# Mutating a minibinder against probable cutinase 3

The target is probable cutinase 3 from leotiomyceta.

Target sequence: MHFRALLVSALATLAMAAPAPTLEARQSLSSNELENGPCRDVTFIFARGSTEQGNMGFIVGPPTCTALKLKLGSDKVACQGVGGAYTANLLPNFLSQNTDPKSIAAATDMFQLARTKCPNTKIVTGGYSQGSAVIDNSVKALDDDLKSRVKAAVLFGFTRNVVDRGQIPNYPKDQVKVYCAVGDMVCYNTLIITAAHLTYGIYANDAANFLVSKL

Starting binder sequence: QRELTEEEAALIEKFFDLIFKAARGDKKADKEFLELFDKEGHKLPKRARLFVQSLYYVLVILAR

The predicted pose of the binder on its target:
């Protein structure tokens, strides 16, 4: 098995040089459809994992966006990555919130933008790895009106899974689904990285079904 | 757990840099990582050592 080549290619080659445009055209590393596009019925706000490129990353953000569009219609869904001050550095994973304040604020800004720009949009959200901590910490602290507009959240490789008991504090339990792959030790209050931490793309369709079920 | 000191954070970031260079095929960085980790790795709290070790193992060792 050429595991190193697959793993390094997913993380390093996307960081170093983009492959041919056809891959990027199918699952772009960035999506700014809330910021730059028309208002749509559903807005998907996604926080990528540490070291992932663009604002959507590669592992699970783009596949989940694609699945939502297939289920609801492309014209009905705006996908928006959390970018800006969220730079997806590895070091903030060591902080008590498993990310830093500027990253949480970047996500909160996207939720605020959805409300102010597109007051009729229903918001669904997700986060992978550090991005799961970004979304957890943002959503739990939103004002009640904005929080009520967030209809569901999916958290992949949830680094706060133990601390927050598989939930987002101050947010309805039945509106959250946590994906922790067998062997992904980050779900058990460690920062031990295993190959399981890289497998979450296989859950994108199930996650999209969950998000749609809460609309 | 406790906050990382500035010295610990700087050391961890140096390990990350060497790991990603090694993962891209830089044999000099791979050797530098192993030497630095032998010399300085014990200075990190256990949680950080395990993160650095597991990341190196997944990105560099398993890929060999």
């Amino acid at each position: 098995m050429h595991f190193r080549a697959l793993l390094v290619s997913a993380l390093a080659t996307l960081a170093m040089a983009a492959p041919a445009p056809t891959l990027e055209a199918r699952q772009s590393l960035s999506s700014n459809e809330l910021e730059n596009g028309p208002c749509r019925d559903v807005t998907f706000i996604f926080a990528r994992g540490s070291t992932e490129q663009g604002n959507m990353g590669f592992i699970v953000g783009p596949p989940t966006c694609t699945a939502l569009k297939l289920k609801l219609g492309s014209d009905k869904v705006a996908c928006q990555g959390v970018g800006g001050a969220y730079t997806a550095n590895l070091l903030p994973n060591f902080l008590s919130q498993n990310t830093d304040p500027k990253s949480i604020a970047a996500a909160t800004d996207m939720f605020q933008l959805a409300r102010t720009k597109c007051p009729n949009t229903k918001i669904v959200t997700g986060g992978y790895s550090q991005g799961s901590a970004v979304i957890d910490n943002s959503v739990k602290a939103l004002d009640d009106d904005l929080k009520s507009r967030v209809k569901a959240a999916v958290l992949f490789g949830f680094t706060r899974n133990v601390v927050d008991r598989g939930q987002i504090p101050n947010y309805p339990k039945d509106q959250v689904k946590v994906y922790c792959a067998v062997g992904d030790m980050v779900c058990y209050n460690t920062l031990i990285i295993t190959a399981a931490h890289l497998t979450y793309g296989i859950y994108a369709n199930d996650a999209a079904n969950f998000l749609v079920s809460k609309l | 757990q406790r906050e990382l000191t500035e010295e610990e954070a700087a050391l961890i970031e140096k390990f990350f840099d060497l790991i990603f260079k090694a993962a891209r095929g830089d044999k000099k960085a791979d050797k530098e990582f192993l030497e630095l980790f032998d010399k300085e790795g014990h200075k990190l709290p256990k949680r950080a050592r395990l993160f650095v070790q597991s990341l190196y193992y997944v990105l560099v060792i398993l890929a060999r």

All structures and binding changes described here are computed predictions, not measurements.

1. The first variant changes A to I at position 63, in helix 3 of the binder, and is predicted to be tolerated. Alanine lies against target V8, whereas isoleucine meets target R4 and L7, and binder R64 also reaches target R4. The larger side chain seems to trade one contact site for another of similar value. The starting design remains the reference, on which each variant is built and against which it is compared.

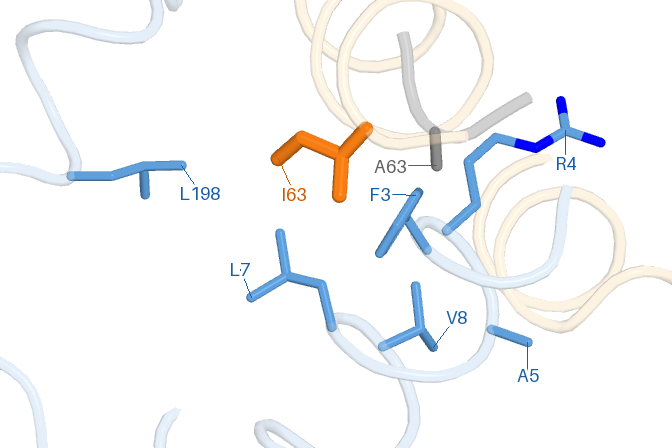
A to I at position 63, with the old side chain in gray, the new one in orange, and target residues including R4, L7 and V8 in blue. These views use one predicted model apiece and draw its polar contacts as dashes; the discussion ignores those that don't recur across predictions.

2. Changing F to M at position 51, in helix 3, is predicted to strengthen binding. Phenylalanine touches target F94, L191 and I193; methionine keeps F94 and L191 but gives up I193. Since no contact is added, the benefit may come from fit, with a flexible nonpolar chain settling between these residues more easily than a rigid ring. This variant becomes the reference.

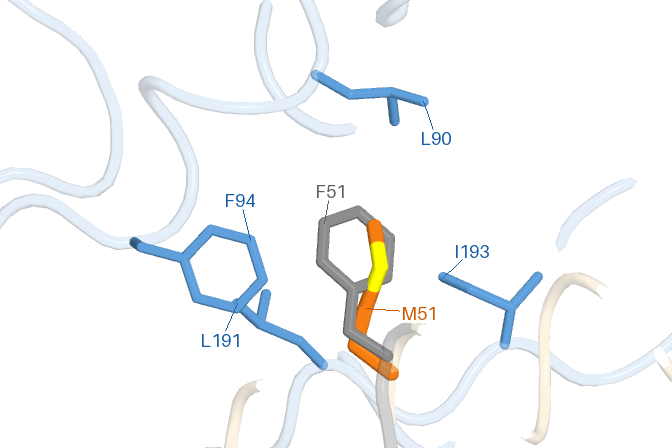
F to M at position 51, with target L90, F94, L191 and I193.

3. With L to F at position 50, in helix 3, predicted binding is weaker. Either side chain rests on I192, in a target loop. Nearby, target I193 gains contact with binder M51 and loses it with binder V58, suggesting that the bulkier ring disturbs how the helix lies along the loop. Leucine is retained.

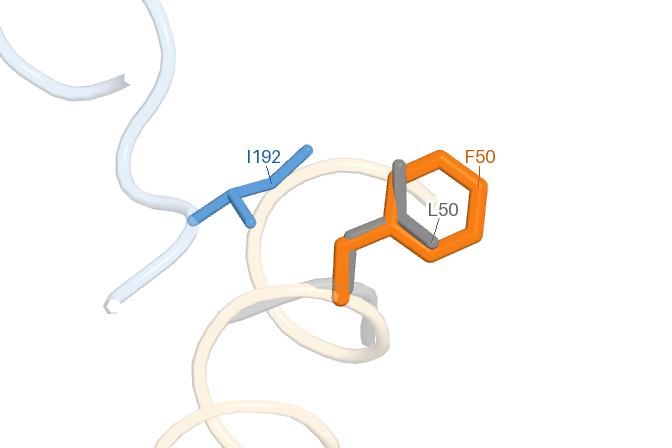
L to F at position 50, with target I192.

4. The mutation L to M at position 62, near the end of helix 3, leaves predicted binding about the same. Leucine has no consistent partner on the target, while methionine reaches target A195. Touching so small a side chain at the edge of the interface probably buries little surface, and the mutation is not kept.

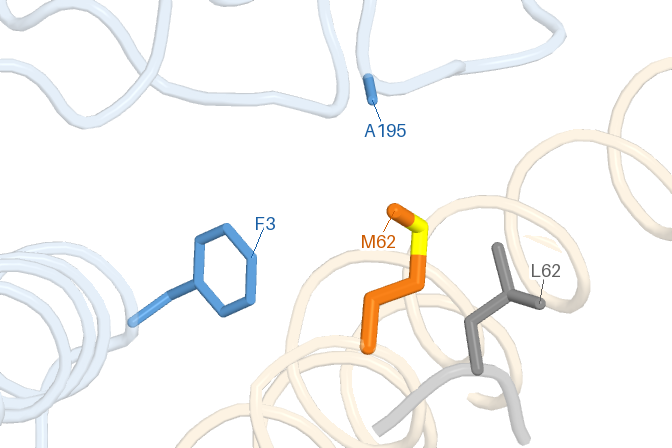
L to M at position 62, with target F3 and A195.

5. Changing L to T at position 50 is predicted to be severely damaging. Leucine sits against target I192, but the shorter, more polar threonine only grazes it, and a new contact between binder M51 and target I193 does not compensate. Together with the phenylalanine variant, this suggests that the site needs both the nonpolar reach and the shape of leucine, which stays.

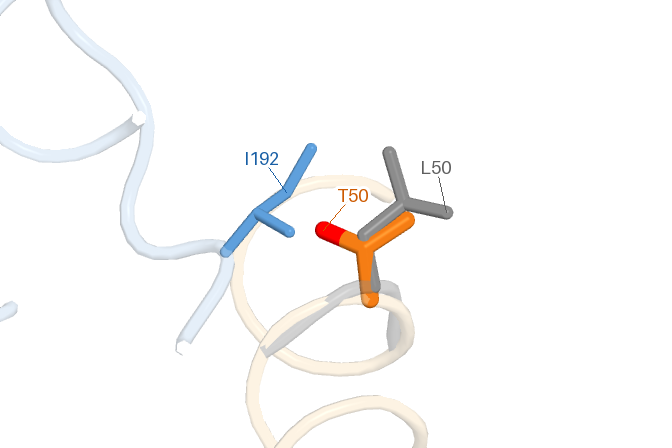
L to T at position 50, with target I192.

6. The mutation Q to I at position 1, in the binder's opening loop, is predicted to weaken binding. Neither residue has a lasting contact with the target. Binder I12 loses its contact with target F94, but the contacts do not show how the terminal mutation would cause this. The reference is unchanged.

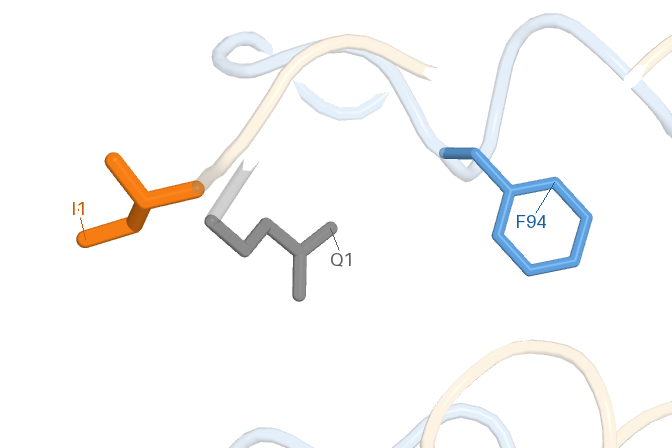
Q to I at position 1, with target F94.

7. Changing I to A at position 12, in helix 1, is predicted to be tolerated. Isoleucine lies against L91 and F94 on a target helix, whereas alanine only brushes L91. The binder shifts: its E3 meets target L95, and its M51 takes over from its V58 at target I193. These adjustments may offset the lost packing, but the variant is not carried forward.

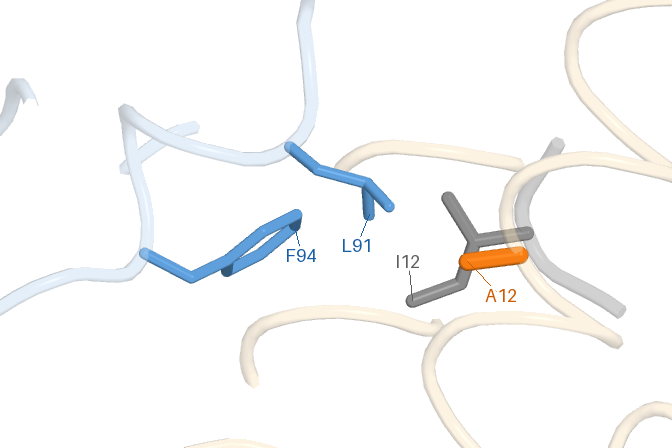
I to A at position 12, with target L91 and F94.

8. With F to A at position 16, in helix 1, predicted binding is much weaker. The ring spans target L90 and L91, while alanine reaches only L90, and binder F20 loses its hold on that residue. New contacts from binder L55 to target L90 and from binder V58 to target L198 do not make up the loss. The ring appears to provide essential cover for the target's leucines, and it stays.

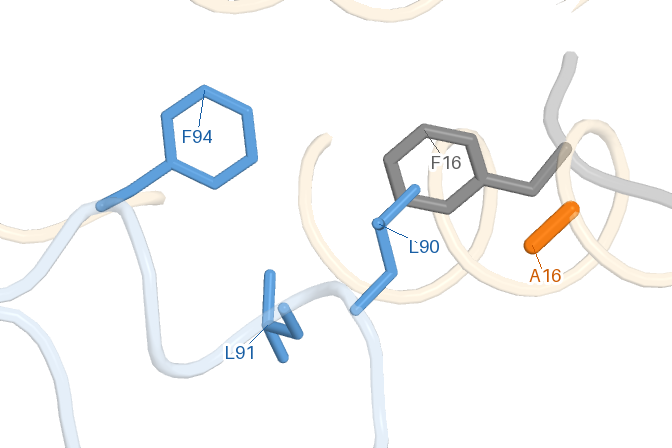
F to A at position 16, with target L90, L91 and F94.

9. One helical turn further on, F to M at position 20 is predicted to be damaging. Phenylalanine rests on target T51 and L90, but methionine finds no stable partner. Elsewhere, binder F16 replaces binder I12 against target F94, and binder M51 reaches target I193. Unlike position 51, this site seems to need a broad, rigid ring, so phenylalanine is kept.

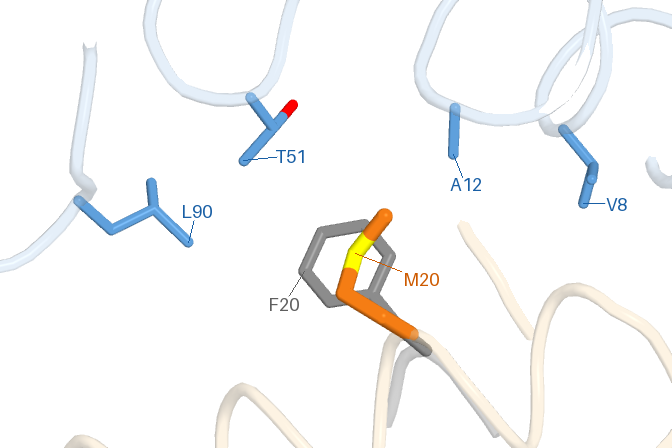
F to M at position 20, with target V8, A12, T51 and L90.

10. The mutation A to G at position 48, in helix 3, is predicted to be neutral. Without the methyl group, contact with target F94 nearly vanishes. Binder R47 also loses its contact with target L191 and its hydrogen bond to the backbone of target N189, and binder V58 leaves target I193. These interactions appear dispensable, but removing them brings no gain, and the reference stands.

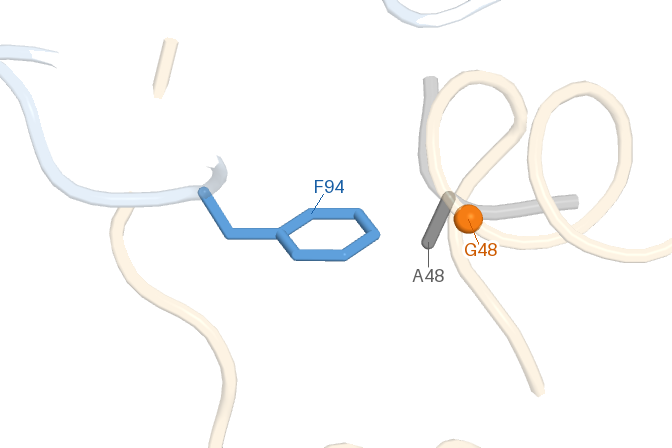
A to G at position 48, with target F94.

11. Changing M to N at position 51 is predicted to weaken binding. Asparagine still touches target F94 and L191 and adds a hydrogen bond to the L191 backbone, but the binder moves and its I12 parts from target F94. The bond probably fails to repay the cost of taking an amide out of water and placing it among nonpolar groups. Methionine remains.

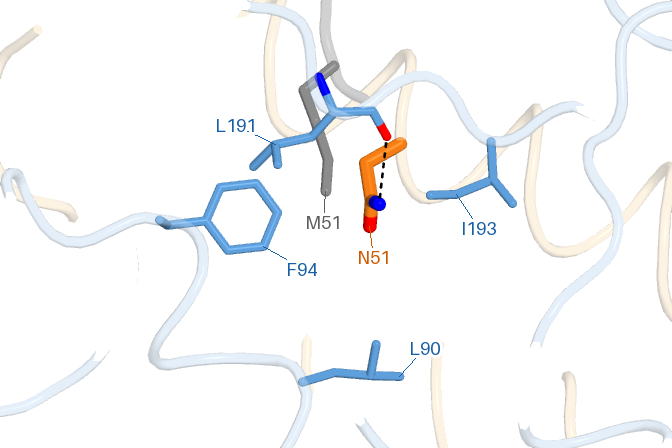
M to N at position 51, with target L90, F94, L191 and I193.

12. The mutation I to E at position 12 is predicted to weaken binding greatly. Isoleucine contacts target L91 and F94, but the glutamate variant cannot be placed reliably on the target, so its contacts are unknown. Because alanine is tolerated here, the likely cause is a charge beside these hydrophobic residues, more than the loss of isoleucine. The variant is set aside.

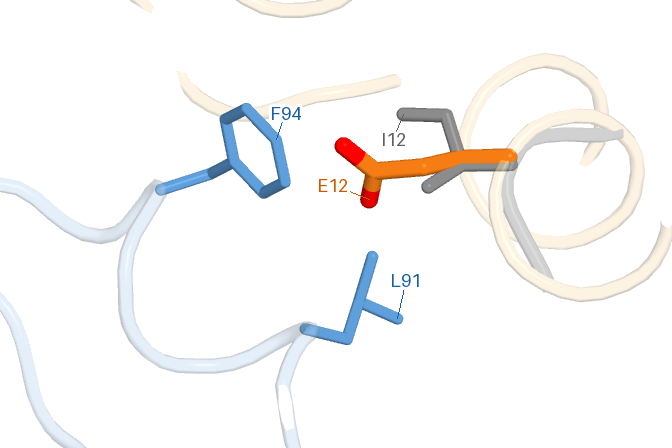
I to E at position 12, overlaid on the reference's pose, with target L91 and F94.

13. Changing I to T at position 12 is predicted to be advantageous. Threonine keeps the contacts with target L91 and F94 while the binder repositions. Binder R47 moves to target F94, leaving target L191 and the hydrogen bond to target N189, and binder M51 replaces binder V58 at target I193. Uncharged and branched like isoleucine, but smaller, threonine may allow better seating while preserving packing that alanine loses. This variant becomes the reference.

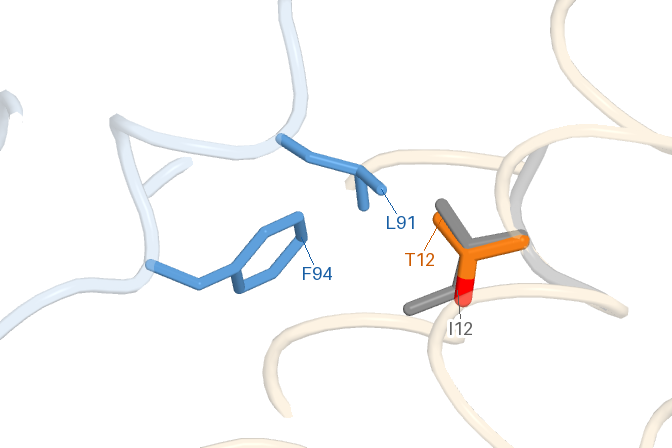
I to T at position 12, with target L91 and F94.

14. With K to R at position 21, in helix 1, predicted binding is essentially unchanged. Neither side chain engages the target consistently, and both are positively charged, so the interface probably senses little difference. Lysine is retained.

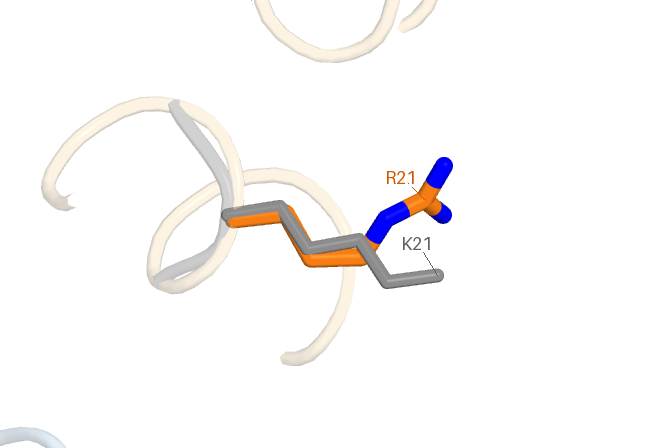
K to R at position 21, with no target residue near enough to be drawn.

15. The mutation A to W at position 9, in helix 1, is predicted to be damaging. Alanine only skims target L91, whereas tryptophan lies against target L91 and L95. The added contacts do not explain the result, although the large ring may be awkward to accommodate. The reference keeps alanine.

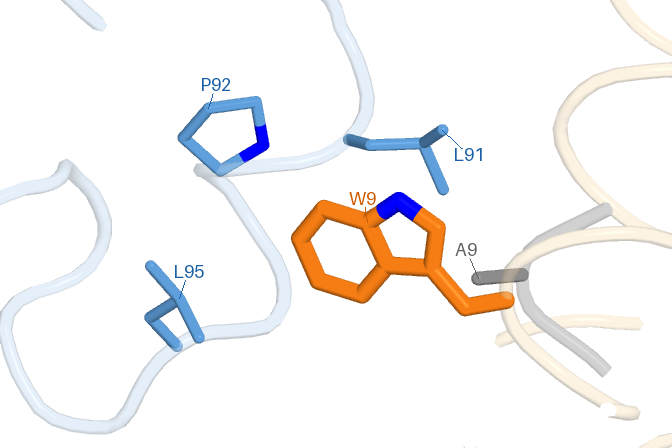
A to W at position 9, with target L91, P92 and L95.

16. Changing L to M at position 4, in the opening loop, is predicted to be tolerated. Both side chains contact target F94, while the binder shifts and its R47 regains target L191. These similarly sized nonpolar residues seem interchangeable here, and the mutation is not adopted.

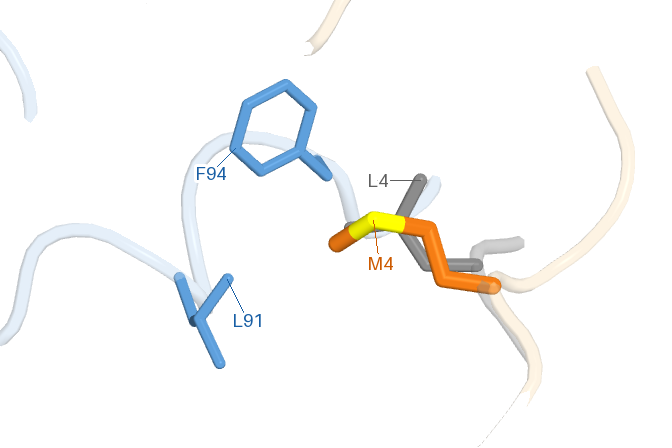
L to M at position 4, with target L91 and F94.

The best design is variant 13, which combines F to M at position 51 with I to T at position 12. Its predicted binding is much stronger than that of the starting design, and its interface is modelled with confidence.

Final binder sequence: QRELTEEEAALTEKFFDLIFKAARGDKKADKEFLELFDKEGHKLPKRARLMVQSLYYVLVILAR

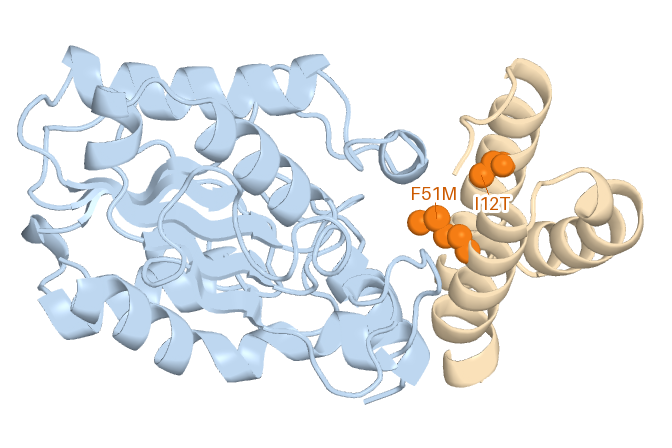
The whole final complex, with the target in pale blue, the binder in pale orange, and the side chains that differ from the start as orange spheres.

The predictions favor a binder that covers two largely hydrophobic parts of the target: the helix bearing L90, L91 and F94, and the loop from L191 to T194. Against the target helix, they favor aromatic rings at binder positions 16 and 20 and an uncharged residue at position 12, where threonine does best of those tried. Against the loop, they favor leucine at position 50 on target I192, and flexible, nonpolar methionine at position 51, which bridges the loop and target F94. Binder S54 forms a hydrogen bond to the backbone of target I193, although no variant tests its importance.

Binder positions 4, 21, 48, 62 and 63 accept the modest changes tried without predicted gain. The changes to avoid are a negative charge at position 12, loss of the ring at 16 or 20, a short polar residue or a phenylalanine at 50 or 51, tryptophan at 9 and, for unclear reasons, isoleucine at 1. On this target, the predictions favor side chains of suitable size and shape over those that merely add a contact or a hydrogen bond.